# Designing a minibinder against a bacteriophage protein

A histidine sits on a beta strand of the target, a bacteriophage protein from Pseudomonadota, offering a partner both its backbone and its ring. Around it lie more strand residues, a loop carrying a leucine, and a helix. The starting design, a 76-residue minibinder, lays its second strand alongside the histidine's strand and brings its second helix up to the ring.

Target sequence: MKNVMVFFNRQQVVVVRVEDGTTTILREYPNGEETHLKIRYAGVHSLTGDHIEFCVAADREITSNEIVEAANKLLK

Starting binder sequence: SKSVLEQFLEVLEEFEKSDESTKKVEFEAKNKNEVKELIEYAKELAKDFDIKIFWMPDPDGRVIKIEVNIKKKKLN

The predicted pose of the binder on its target:
């Protein structure tokens, strides 16, 4: 199981748990249109040598600040 | 054309000479090896700088976007 931060339809980011082999997340717009969001791995490396990798799926471009802020709030 | 590490070294040299205490730069890596190379080099700078490296592949997988935040440890 892995946690994926989902940025979809400009809604508040949510975390979805999926099986480790999952590559896409199905989402449906209010008008009924469906889309498959690709799960992407991203990471942050800090000076202490610690690094955090996390999964993101989005229907738009997401800034590094948006991703890091979401990770800090939603992924312990 | 210059590698990500070569570009980072040029930025770092200019940053060290400047009066700035923080610096944010962006690079595009062709593959994960360039990201790993930058991370490994940054670890050796831990005595002099606080460095955070964010990386994330573009949705189409052509490049890996890298964002580096550099802070000098000495106060001026």
């Amino acid at each position: 199981m892995k946690n994926v931060m989902v940025f979809f339809n400009r809604q508040q980011v949510v975390v979805v748990r999926v099986e480790d082999g999952t590559t896409t997340i199905l989402r449906e717009y209010p008008n009924g249109e469906e889309t498959h969001l690709k799960i992407r791995y991203a990471g942050v490396h800090s000076l202490t040598g610690d690094h955090i990798e996390f999964c993101v799926a989005a229907d738009r471009e997401i800034t590094s600040n948006e991703i890091v802020e979401a990770a800090n709030k939603l992924l312990k | 054309s210059k590698s990500v590490l070569e570009q980072f070294l040029e930025v770092l040299e200019e940053f060290e000479k400047s009066d700035e205490s923080t610096k944010k730069v962006e690079f595009e890596a062709k593959n994960k090896n360039e990201v790993k190379e930058l991370i490994e080099y940054a670890k050796e700078l831990a005595k002099d700088f606080d460095i955070k490296i964010f990386w994330m592949p573009d949705p189409d997988g052509r490049v890996i976007k890298i964002e580096v935040n550099i802070k000098k440890k000495k106060l001026n």

Every structure and binding effect described here is a computational prediction, not a measurement. Each variant makes one change to the binder and is compared with the parent sequence, the best design up to that point. A change is carried forward only when its variant ranks better.

1. Ile39Met changes a residue in the binder's second helix that rests against target His45. The variant ranks about the same as the parent sequence. Methionine keeps the His45 contact, while binder Trp55 reaches target Tyr41 and binder Lys65 forms a salt bridge with target Glu61. Either hydrophobic side chain seems adequate beside the ring, and the added contacts bring no evident benefit.

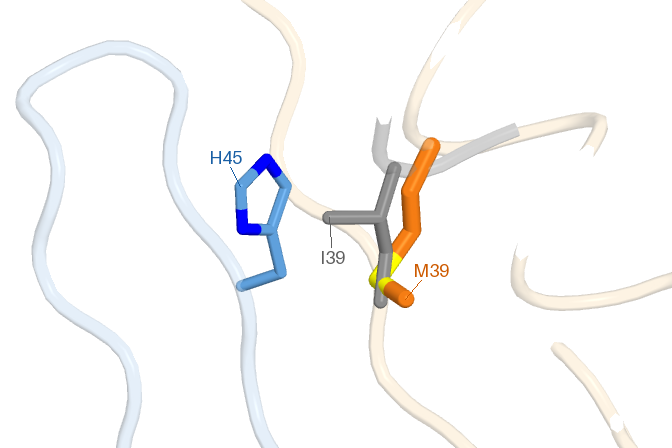
Ile39Met beside target His45, with the old side chain in gray, the new one in orange and the target in blue. Throughout, dashed lines are the polar contacts of just the one model drawn; only those that persist from model to model count as bonds in the text.

2. Ala46Phe puts a large ring on the same helix, where alanine only grazes target Leu47. Predicted stability is essentially unchanged. Phenylalanine makes no more than glancing contact either, suggesting that extra bulk here finds little to fill.

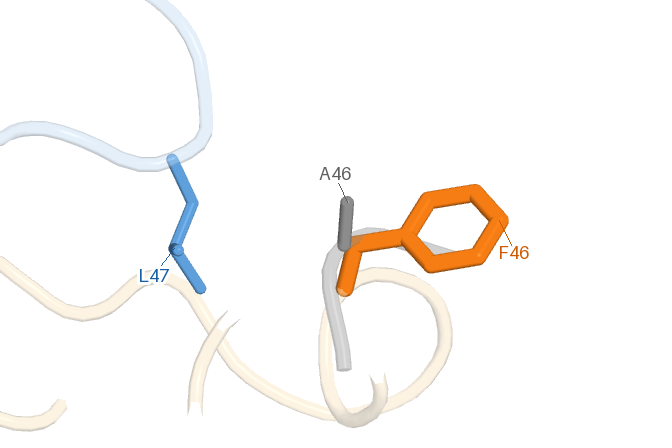
Ala46Phe on the binder, with target Leu47.

3. Phe49Ile alters a residue in the binder's second strand that lightly brushes target Leu47. There is no clear predicted gain or loss. Isoleucine has no lasting contact with the target, although binder Trp55 again meets target Tyr41. The original ring probably contributes little to the interface.

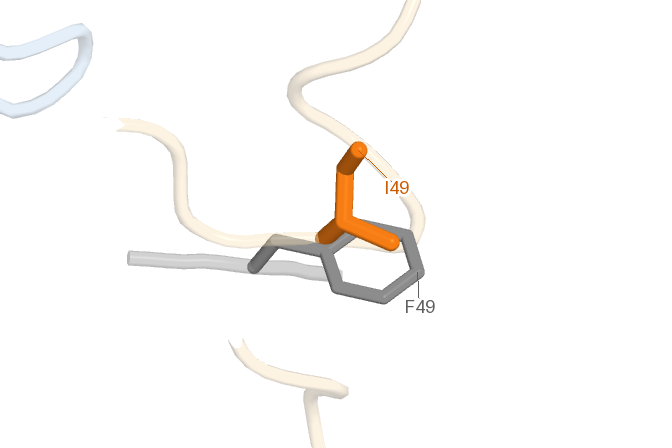
Phe49Ile, with no target residue close enough to be drawn.

4. Phe54Asp replaces a ring on the binder's second strand that nestles among target Val44, Ser64, Ile67 and the target's own Phe54. The change is predicted to destabilize the complex and is dropped. No reliable bound arrangement emerges, so the new contacts cannot be described. A likely cause is that a short, charged side chain is costly to bury against a mostly nonpolar patch.

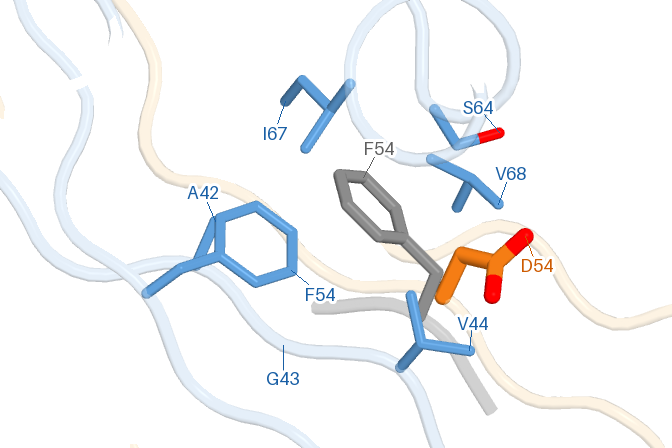
Binder Phe54Asp, with target Ala42, Gly43, Val44, Phe54, Ser64, Ile67 and Val68.

5. Asp58Tyr changes a binder loop residue that skims target Arg40. This variant ranks level with the parent sequence. Tyrosine makes only marginal contact with target Arg40 and Glu61. Elsewhere, binder Trp55 picks up target Tyr41, and the Phe54 rings of the two chains part. The position appears too peripheral for an aromatic ring to help.

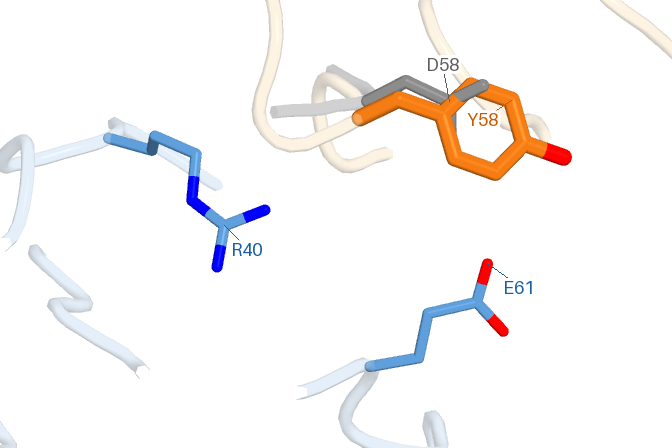
Asp58Tyr, shown with target Arg40 and Glu61.

6. Ile53Val shortens a binder strand residue whose backbone forms a hydrogen bond with the backbone of target His45. The predicted effect is neutral. Valine preserves the bond, which makes sense for a main-chain interaction, and both of these beta-branched residues are comfortable in strands.

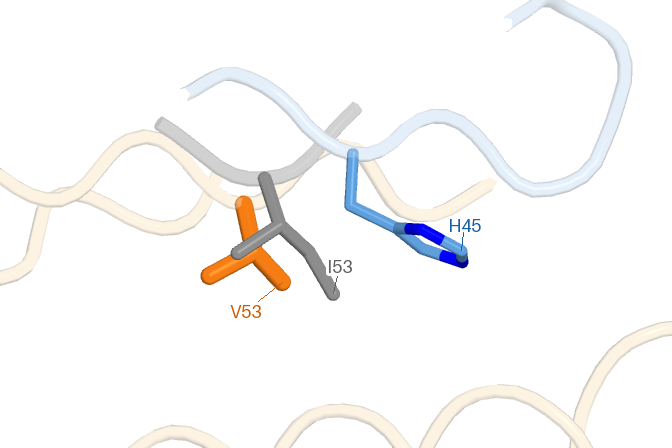
Ile53Val alongside target His45.

7. Pro57Asp changes the end of the binder's second strand, where the proline backbone accepts a hydrogen bond from target Arg40. The result is a large predicted gain, and this variant becomes the parent sequence. Aspartate retains that bond, lies against target Tyr41 and bonds to its backbone through both main chain and side chain. Binder Trp55 also meets Tyr41, though binder Ile51 loses its backbone bond with target Leu47 and binder Phe54 leaves target Val44 and Phe54. Proline has no backbone NH to donate, so replacing it probably lets the strand pairing extend.

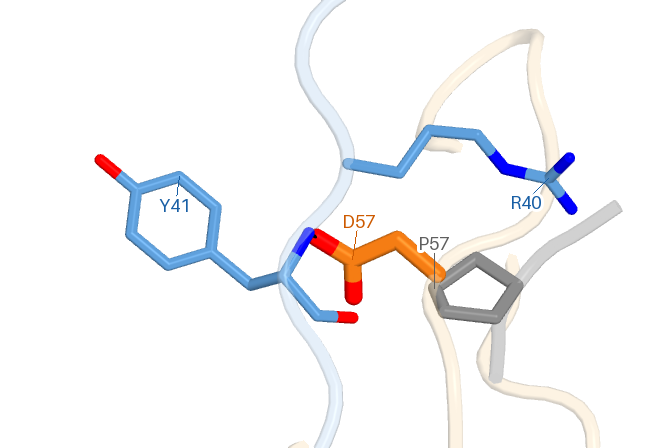
Pro57Asp, with target Arg40 and Tyr41.

8. Phe49Ala trims the binder ring at the fringe of target Leu47 down to a methyl group. The ranking hardly moves. Alanine makes no consistent target contact, while binder Lys43 gains one with target His45 and binder Phe54 loses one with target Ala42. Together with Phe49Ile, this suggests that the ring at position 49 is dispensable.

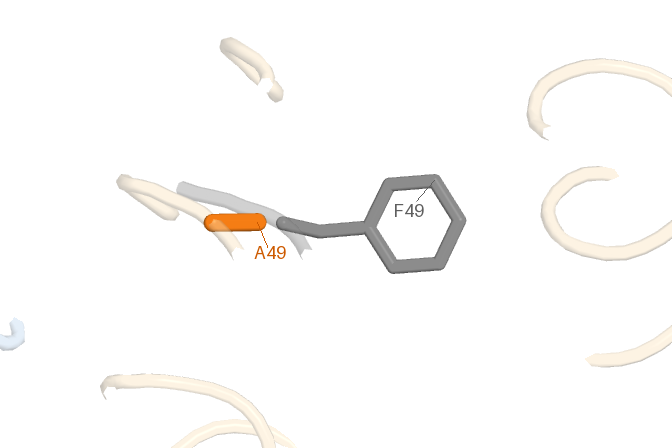
Phe49Ala, with no target residue near enough to show.

9. Asp57Gln puts a longer, neutral side chain at the binder position that now bonds to target Arg40 and Tyr41. The complex is predicted to be about as stable as before, so aspartate stays. Glutamine reproduces its contacts. Binder Ile51 regains its bond with target Leu47, binder Trp55 bonds to target His45, and binder Phe54 slips off target Ala42. Negative charge thus seems unnecessary here, supporting the idea that the earlier gain comes from removing proline.

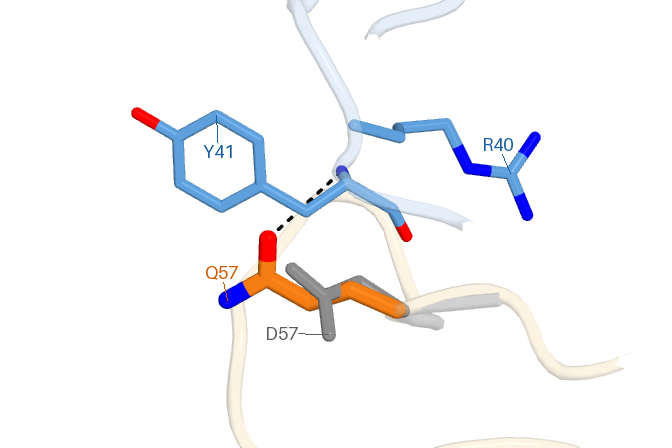
Asp57Gln next to target Arg40 and Tyr41.

10. Met56Gln swaps in an amide where the binder's methionine lies against target Arg40, Ala42 and Ile67. The variant ranks far worse and is discarded. Of those partners, glutamine keeps only Ala42, adding a hydrogen bond to the backbone of target Ile62. Binder Asp57 and Pro59 lose their contacts with target Arg40, and binder Lys52 leaves target Val44, although binder Asp50 gains target Leu47. Methionine probably acts as a hydrophobic anchor for this stretch, a job that a polar group of similar length does poorly.

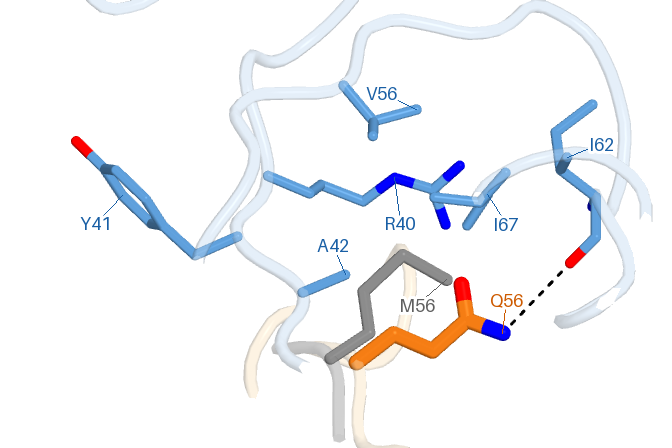
Met56Gln among target Arg40, Tyr41, Ala42, Val56, Ile62 and Ile67.

11. Lys52Arg keeps the positive charge on a binder strand residue that leans on target Val44. It is predicted to stabilize the complex and joins Asp57 in the parent sequence. Arginine holds on to Val44 and adds hydrogen bonds to Ser64 and Asn65 in the target helix, while binder Asp57 gives up its side-chain bond to target Tyr41. The longer reach and multiple donors of arginine likely let it bridge the target's strand and helix.

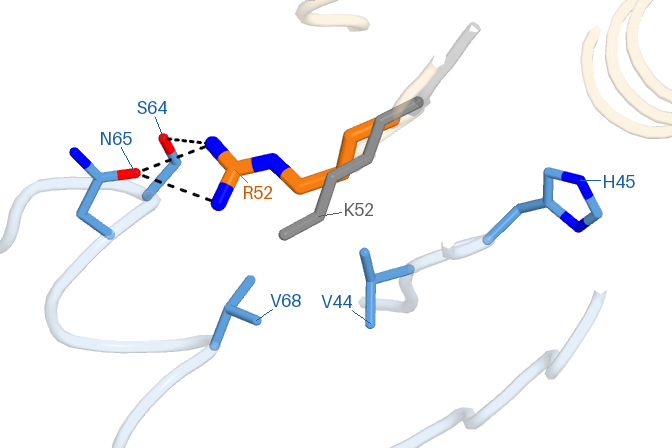
Lys52Arg, with target Val44, His45, Ser64, Asn65 and Val68.

12. Asp58Glu lengthens the acidic binder loop residue at the edge of target Arg40. The prediction shows no real difference. Glutamate also makes only faint contact with that arginine, so the extra length apparently does not produce a useful salt bridge.

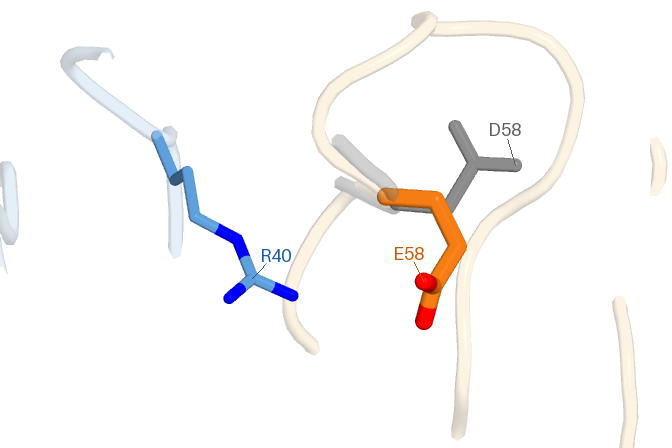
Asp58Glu, shown with target Arg40.

13. Ala46Lys adds a charge at a binder helix position that has no persistent target contact in the current parent sequence. The two designs rank about equally. Lysine finds no partner on the target either, though binder Asp57 recovers its side-chain bond to target Tyr41. As with phenylalanine, the side chain seems to lie outside the working interface.

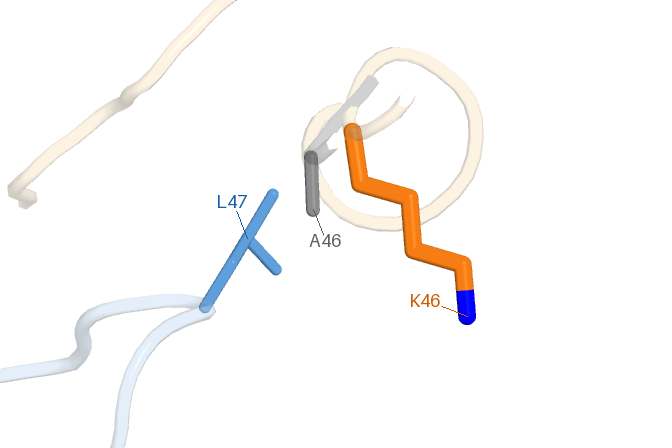
Ala46Lys on the binder, with target Leu47.

14. Trp55Met replaces a binder strand residue that spreads over target Tyr41, Ala42, Gly43 and Glu53 and pairs with the Gly43 backbone. The outcome is a predicted loss, so tryptophan stays. Methionine keeps the backbone bond but touches only Gly43, and the salt bridge from binder Lys32 to target Glu53 disappears. Glycine leaves open space on the face of a strand, which a broad indole ring probably covers better than a slim chain.

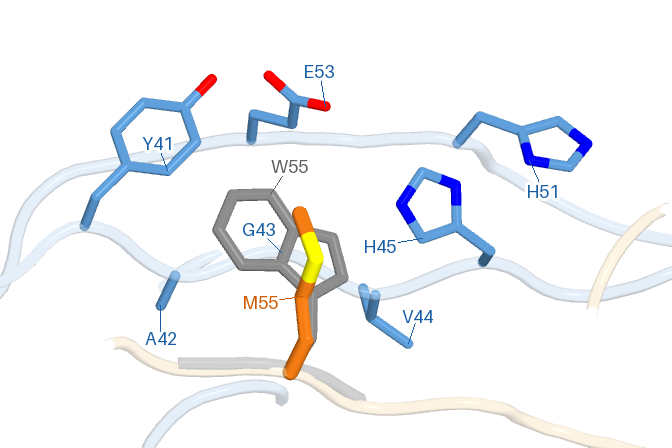
Trp55Met, with target Tyr41, Ala42, Gly43, Val44, His45, His51 and Glu53.

15. Ile53Asn places a polar side chain on the binder residue that pairs with the backbone of target His45. It is predicted neither to stabilize nor to destabilize the complex appreciably. The pairing survives, binder Asp57 regains its side-chain bond to target Tyr41, and binder Lys32 loses its salt bridge with target Glu53. As with valine, the backbone appears to be what the target uses here.

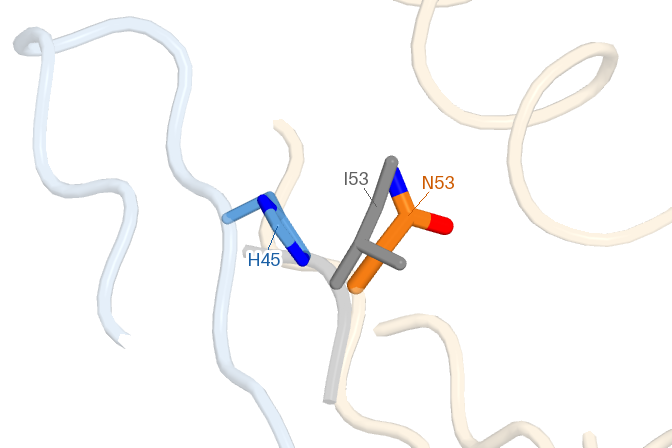
Ile53Asn alongside target His45.

16. Ile39Met is made on the parent sequence carrying Arg52 and Asp57, where the binder's isoleucine still sits against target His45. The ranking stays much the same. Methionine maintains that contact, and the side-chain bond from binder Asp57 to target Tyr41 returns. That bond appears in several variants without lifting their rank, so it probably counts for little.

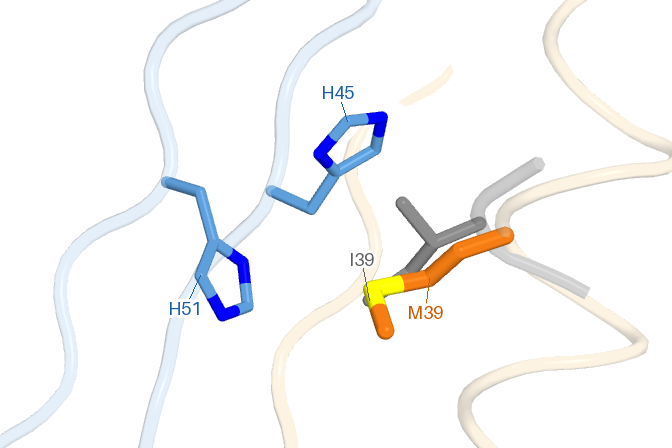
Ile39Met, with target His45 and His51.

17. Lys43Glu reverses the charge of a binder helix residue lying against target His45. The variant ranks better and becomes the parent sequence. Glutamate forms a hydrogen bond with His45 and also contacts target Leu47, while binder Trp55 trades target Tyr41 for Val44. A carboxylate can accept a hydrogen bond from a histidine ring NH, as the lysine side chain cannot, which plausibly explains the predicted gain.

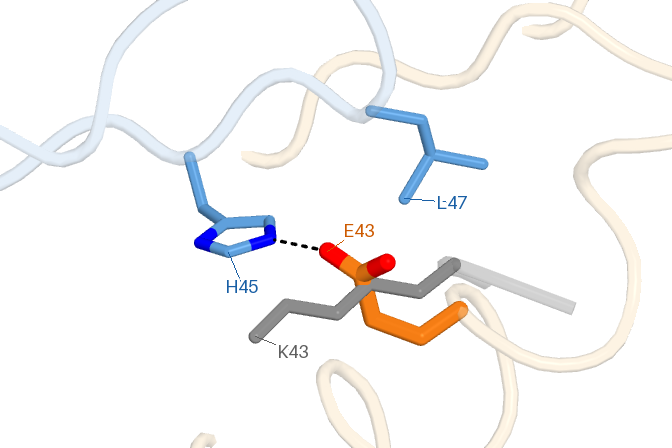
Lys43Glu beside target His45 and Leu47.

18. Phe54Leu puts a smaller hydrophobic residue where the binder's ring now meets Ser64, Ile67 and Val68 on the target helix. The change brings a predicted loss and is not kept. Leucine reaches only Ser64. Binder Arg52 loses its bond to that serine, binder Trp55 shifts from target Val44 back to Tyr41, and binder Glu43 adds close contact with target His45. Since both aspartate and leucine fall short, this position likely needs the size and shape of the ring as well as its nonpolar character.

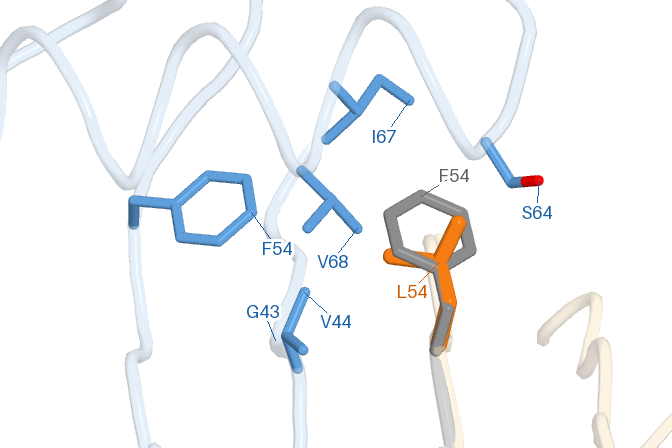
Binder Phe54Leu, with target Gly43, Val44, Phe54, Ser64, Ile67 and Val68.

The best design overall is Lys43Glu+Lys52Arg+Pro57Asp. It ranks far better than the starting design, and its interface is predicted with confidence.

Final binder sequence: SKSVLEQFLEVLEEFEKSDESTKKVEFEAKNKNEVKELIEYAEELAKDFDIRIFWMDDPDGRVIKIEVNIKKKKLN

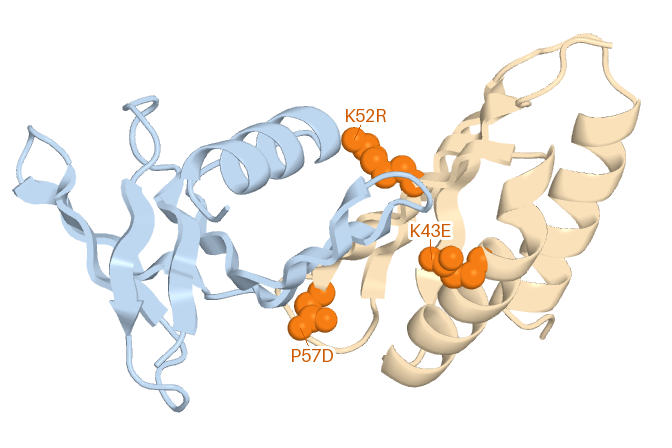
The whole final complex, with the target in pale blue, the binder in pale orange and the side chains that differ from the start as orange spheres.

Against this target, the predictions favor a binder built around strand pairing. The backbones of binder residues 51, 53, 55 and 57 bond to those of target Leu47, His45, Gly43 and Tyr41, respectively. Position 57 appears to need a backbone NH, with aspartate and glutamine serving about equally, while position 53 accepts isoleucine, valine or asparagine.

On that strand, they favor large hydrophobic side chains: binder Phe54 against the target helix, Trp55 over target Gly43 and its neighbors, and Met56 among target Arg40, Ala42, Val56 and Ile67. Beside this core, they favor polar groups that reach a specific partner, with binder Arg52 bonding to target Ser64 and Asn65, and binder Glu43 to target His45. Isoleucine or methionine at binder position 39 can flank that histidine. Binder Lys32, Pro59 and Glu67 also contact the target in the final model, but their importance is untested.

The choices to avoid in the binder, by these predictions, are proline at 57, a polar replacement at 54 or 56, and a smaller side chain in place of the rings at 54 and 55. Positions 46, 49 and 58 lie at the margins, where the changes tried make little predicted difference.